# Binder design review: a DUF1987 domain-containing protein

The target is a DUF1987 domain-containing protein from Bacteroidota.

Target sequence: MSRFHLASTDKTPEVLFDTEKGMLRIEGCSIHENAEGFFRPLIEQAEAYAKQPARITTVWIGLSYFNSSSSKYLLDLLKVMDEIHLSGAGQVEMEWHHASDDLDMEEAGADYRSLLEMPVRLVGDAKA

Starting minibinder: NPERFIVIIHVRVYDLDGRVLEPRAYLLRNVTLDEADRRAAELVRERLRPGVEVRAMVAVIGN

Predicted complex (target, then binder):
Amino acid sequence: MSRFHLASTDKTPEVLFDTEKGMLRIEGCSIHENAEGFFRPLIEQAEAYAKQPARITTVWIGLSYFNSSSSKYLLDLLKVMDEIHLSGAGQVEMEWHHASDDLDMEEAGADYRSLLEMPVRLVGDAKA
Amino acid sequence: NPERFIVIIHVRVYDLDGRVLEPRAYLLRNVTLDEADRRAAELVRERLRPGVEVRAMVAVIGN
């Protein structure tokens, strides 16, 4: 499947994973109690993608909030993407988007940046 | 026995104008997510007072 899409809910973000273009986009809020159930299918898609990735993969993250369980599974997902970069199978880069006045989300992006070898750019967006 | 992690808890106190008054980060090792969430709630409660908003965020950084 070249394109995997989940519509957002009040507790889960929108996800678009386009394996032909090499794009993974996650936008919204992640507060569902069953973070494993939400993230596991996405992690499995990323693991399959990692076997034959696009030359360049862009990861676009724009979360207004995430709970502690989501933080754990998001890290697992980002580690799968990071391995594509580390192994040399493809180039991976991430943009971490946050509201420009959201210091908590900016710092969370910096936390992930410190844990990953792939380049991460923190992007402060004007409040919509 | 639930899995244990290394987490950072970010806590900030904001005044009514949105200025950050007390930024703090706490590193916890060997904690469950429930323990991390409980500690985050304690850190928020310790700082609550009239005229501020207090926010905390738990970031899992490893096992």

All structures and binding effects described here are computed, and none has been measured.

## Around the target's Ser68, Lys72 and Asp104

Step 1, p.Val60His, is predicted to be very harmful. In the starting design, Val60 on the binder's third strand packs against the target's Ser71 and Lys72, and its backbone hydrogen-bonds to Ser71. With histidine, no reliable binding arrangement emerges. A larger, polar ring probably fits poorly where the backbone comes so close to the target.

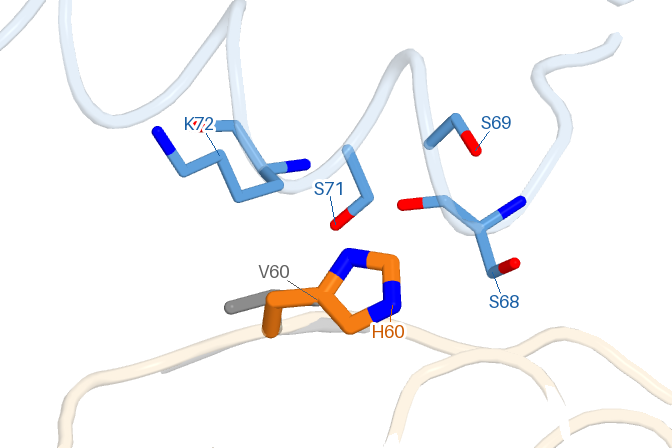
The p.Val60His variant overlaid on the earlier pose near Ser68, Ser71 and Lys72, with the old side chain gray, the new one orange and target residues blue. Only one of the repeated predictions is pictured each time, with dashes for its possible hydrogen bonds; the description keeps to bonds found in a majority of the models.

Step 2 tries p.Val58Trp, which is also predicted to be very harmful. Val58, on the same strand, rests against the target's Ser68. The tryptophan variant cannot be placed with confidence, which suggests too little room for an indole beside this helix.

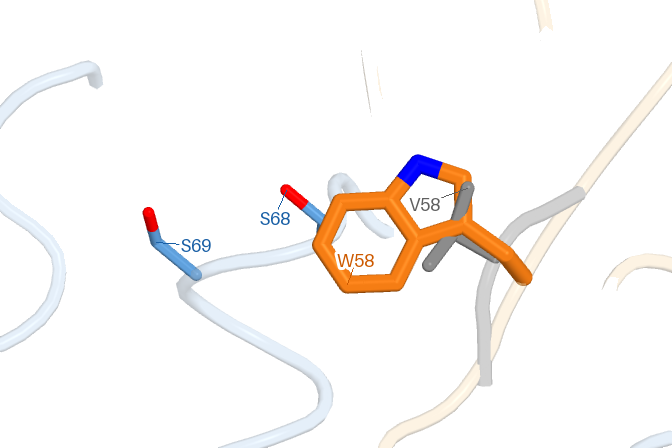
The p.Val58Trp variant overlaid on the earlier pose, with target Ser68 and Ser69.

In step 3, p.Arg55Tyr is predicted to do severe harm. The binder's Arg55, also on the third strand, forms a salt bridge with the target's Asp104. Tyrosine has no positive charge to offer the carboxylate, a plausible reason why the modelled complex becomes uncertain.

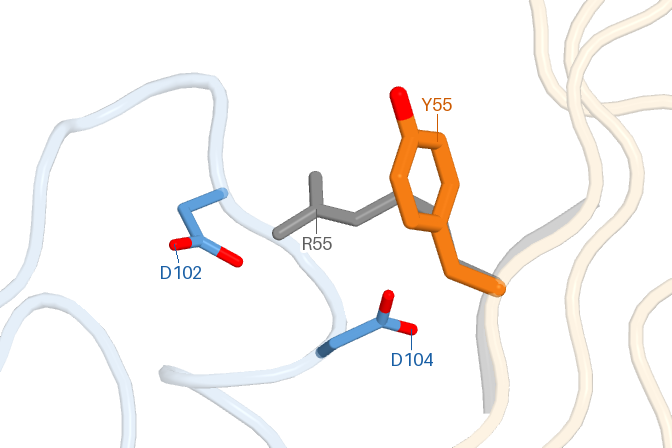
The p.Arg55Tyr swap beside target Asp102 and Asp104.

Step 4, p.Leu33Tyr, is predicted to be strongly harmful. Leu33 reaches from the binder's helix to lie against the target's Ser68 and Ser69. Tyrosine yields no dependable pose, perhaps because its rigid ring cannot settle where the branched leucine does.

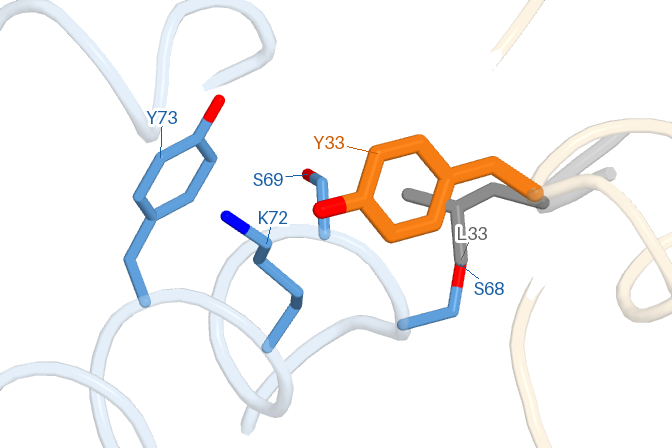
The p.Leu33Tyr swap with target Ser68, Ser69, Lys72 and Tyr73.

For step 5, p.Leu33Phe, the prediction is harmful, though less so than tyrosine. Leucine's fit against the two serines again gives way to an uncertain placement. The hydroxyl may add to tyrosine's penalty, but the ring itself seems unsuitable. The starting design remains the current lead.

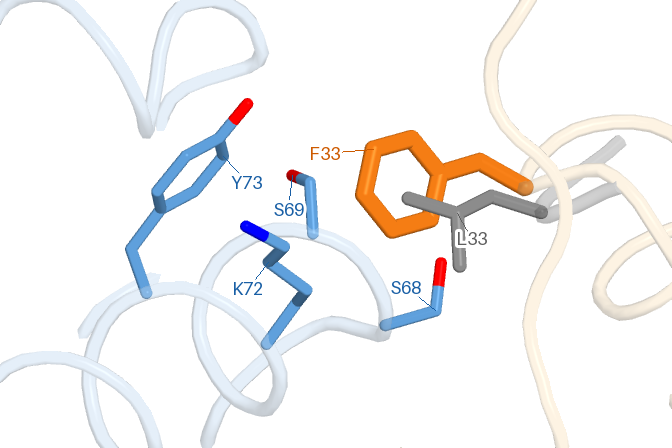
The p.Leu33Phe swap with target Ser68, Ser69, Lys72 and Tyr73.

## The binder's strands and the edges of the interface

Step 6, p.Ala56Arg, is predicted to be helpful and becomes the current lead. Alanine at this third-strand position only grazes the target's Tyr65, and arginine does the same. The contacts do not explain the gain.

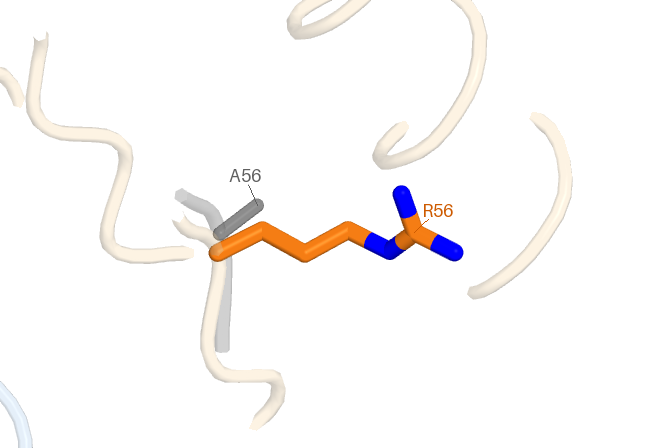
The p.Ala56Arg swap, with no target residue close enough to draw.

Step 7 makes p.Arg55Glu, predicted to be very harmful. In the current lead, Arg55 only brushes the target's Asp104, yet replacing it with glutamate leaves no trustworthy pose. Repulsion between neighbouring carboxylates is a likely contributor.

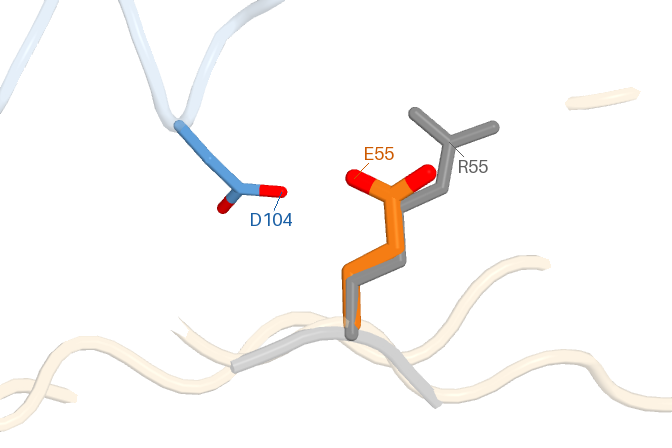
The p.Arg55Glu variant overlaid on the earlier pose, with target Asp104.

In step 8, p.Arg24Asp is predicted to be harmful. Neither residue at this position on the binder's second strand keeps a lasting contact with the target, so the cause is unclear. Charge reversal might matter at a distance, and aspartate is generally a poor strand former.

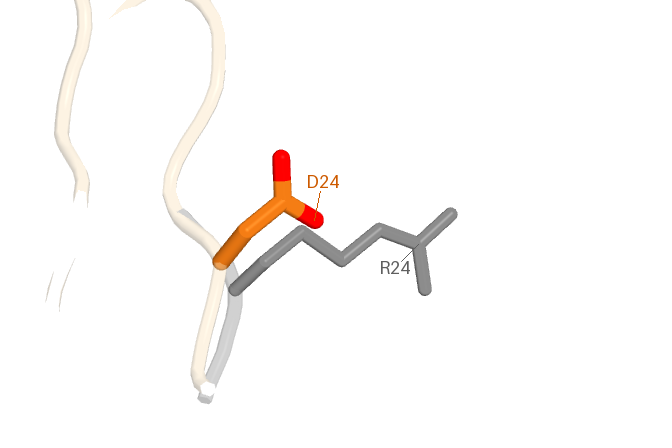
The p.Arg24Asp swap, with no target residue near enough to appear.

Step 9, p.Val60Gln, is predicted to be severely harmful. Valine's packing on the target's Ser71 and Lys72 and its backbone bond to Ser71 give way to an unresolved complex. Glutamine is more flexible than histidine but also fares badly, suggesting a need for a compact, nonpolar side chain.

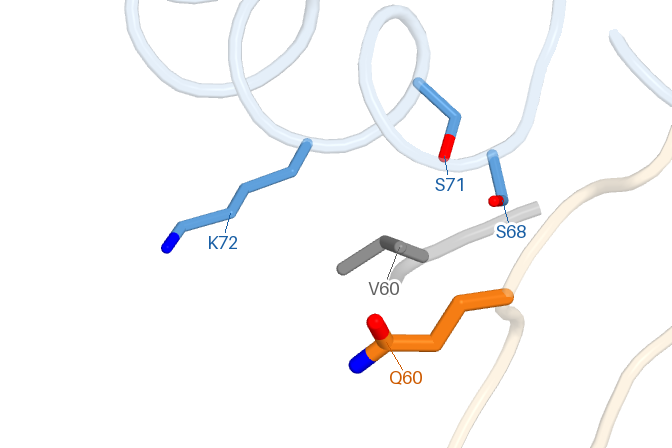
The p.Val60Gln swap with target Ser68, Ser71 and Lys72.

The swap in step 10, p.Arg55Ile, is predicted to be very harmful. Arginine's light touch on the target's Asp104 is replaced by no credible placement at all. Isoleucine suits strands well, so the trouble more likely lies in offering a hydrocarbon to an acidic patch.

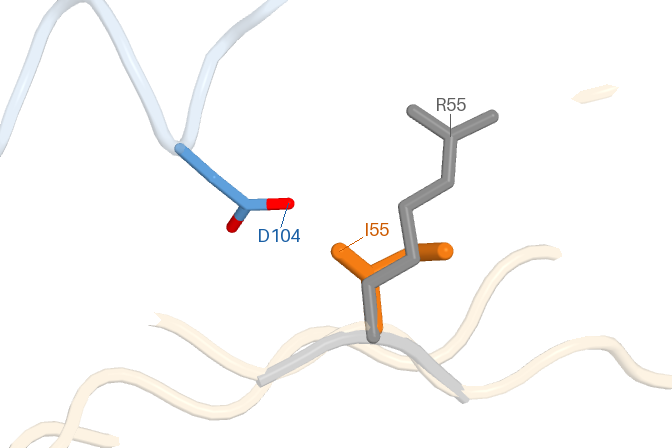
The p.Arg55Ile variant overlaid on the earlier pose, with target Asp104.

## Polar partners of the target's Ser68 and Asp104

Step 11, p.Asp37His, is predicted to be highly harmful. Asp37, on the binder's helix, hydrogen-bonds to the target's Ser68, and the histidine variant has no well-defined pose. Ser68 lies near the start of a helix, where a small, negatively charged acceptor is often favorable. An imidazole probably reproduces neither that charge nor that geometry.

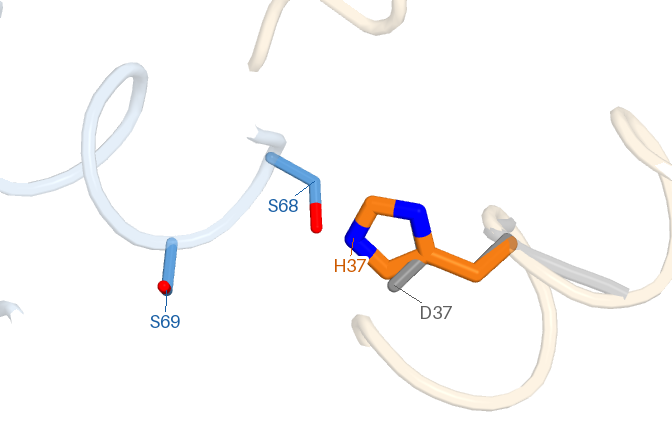
The p.Asp37His variant overlaid on the earlier pose, with target Ser68 and Ser69.

Step 12 tests p.Arg55Asn, predicted to be harmful, though milder than the other swaps at this position. Asparagine hydrogen-bonds to the target's Asp104, which arginine hardly reaches in the current lead. That bond may soften the loss, but all the replacements tried lack a positive charge, so arginine's value may be largely electrostatic. The current lead still carries only p.Ala56Arg.

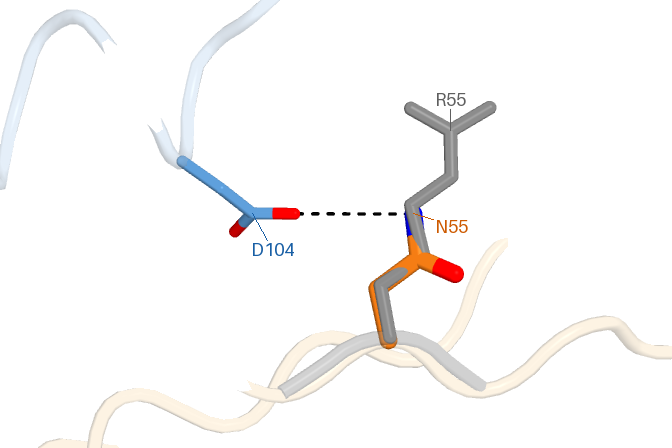
The p.Arg55Asn swap beside target Asp104.

## The third strand between the target's helices

Step 13, p.Ala59Met, is predicted to be very helpful. The binder's Ala59 makes only glancing contact with the target's Ser71 and Asp111, whereas methionine packs against Phe66, Ala108, Asp111 and Tyr112. Its long, flexible, nonpolar side chain appears to fill a partly aromatic pocket that alanine leaves empty. The binder's Val60 stops packing on Ser71 but keeps its backbone bond. This design becomes the current lead.

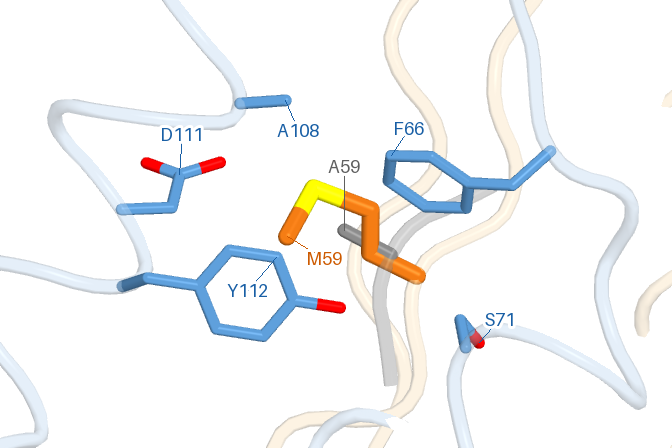
The p.Ala59Met swap with target Phe66, Ser71, Ala108, Asp111 and Tyr112.

In step 14, p.Met59Pro is predicted to be very harmful. Of methionine's partners on the target, proline keeps only Tyr112. The binder's Val58 gains a backbone hydrogen bond to the target's Ser71, and Val60 packs on that serine again, but these do not compensate. Proline probably leaves the pocket underfilled and may also strain the strand.

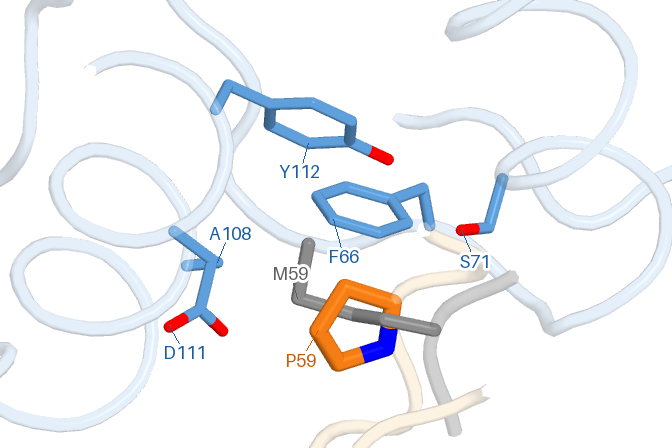
The p.Met59Pro swap with target Phe66, Ser71, Ala108, Asp111 and Tyr112.

Step 15, p.Val60Asp, is predicted to do great harm. Val60 in the current lead packs on the target's Lys72 and bonds to Ser71 through its backbone. Although aspartate could in principle pair with lysine, no convincing complex forms. Aspartate is close to valine in size, so polarity or weaker strand preference may be the problem it shares with histidine and glutamine.

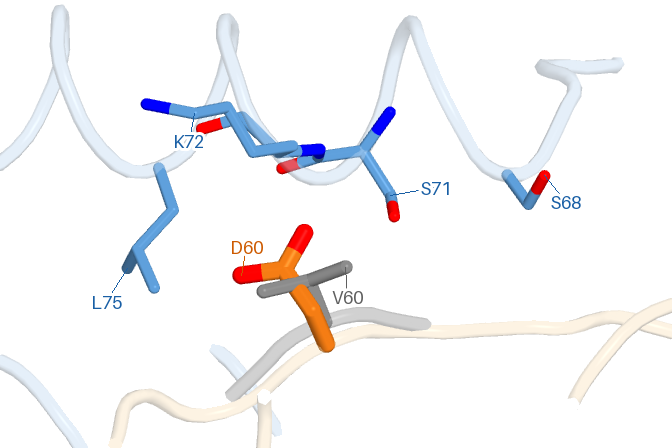
The p.Val60Asp variant overlaid on the earlier pose, with target Ser68, Ser71, Lys72 and Leu75.

## The binder's second strand

Step 16, p.Pro23Gln, is predicted to be helpful and is carried forward. Neither proline nor glutamine holds a consistent contact with the target. Elsewhere, the binder's Arg55 regains its salt bridge to the target's Asp104 and packs against it. Removing a strand proline may let the sheet settle differently, though that link is only an inference.

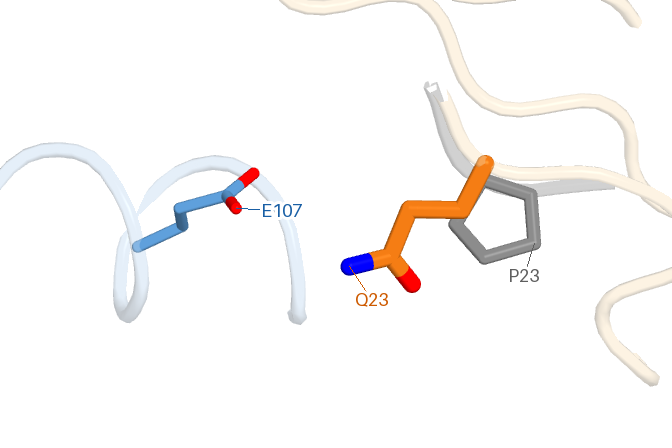
The p.Pro23Gln swap with target Glu107.

## What the target wants

The best design overall is p.Pro23Gln/p.Ala56Arg/p.Ala59Met. It is predicted to bind much better than the starting design, with a confidently modelled interface.

Its sequence: NPERFIVIIHVRVYDLDGRVLEQRAYLLRNVTLDEADRRAAELVRERLRPGVEVRRMVMVIGN

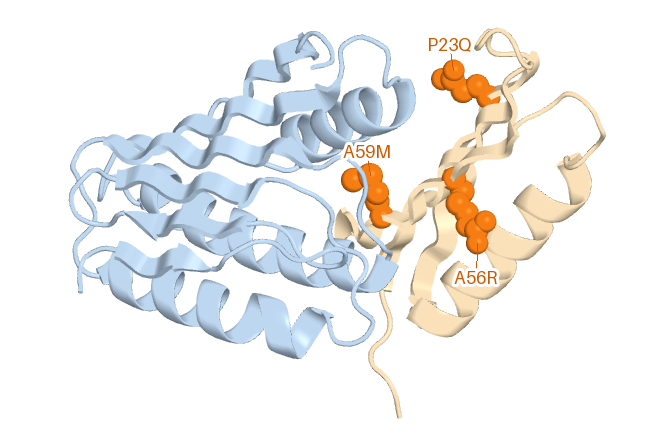
The whole final complex, with the target pale blue, the binder pale orange and the side chains changed from the start as orange spheres.

The predictions favor a largely nonpolar third strand laid against the target's helices. Binder position 59 benefits most from added reach, with methionine meeting the target's Phe66, Ala108, Asp111 and Tyr112. Positions 58 and 60 favor compact valines, whose backbones both hydrogen-bond to the target's Ser71 in the best design. On the binder's helix, Leu33 and Asp37 are the preferred partners for the surface around the target's Ser68.

At the acidic patch, the predictions favor arginine at binder position 55, facing the target's Asp104. The binder's His10, Arg12 and Tyr14 add polar bonds across the target's Asp104, Glu107 and Asp111. Further packing comes from binder Met57 on target Tyr65, Phe66 and Met105, from Ile61 on Leu115, and from Phe5 on Lys72. These supporting positions are not varied, so their best side chains remain unknown.

Away from the main contacts, the predictions favor Gln23 and Arg56 in the binder and keeping Arg24, for reasons that remain uncertain. They argue against aromatic rings at 33 and 58, histidine at 37, proline at 59, polar side chains at 60, and giving up the positive charge at 55.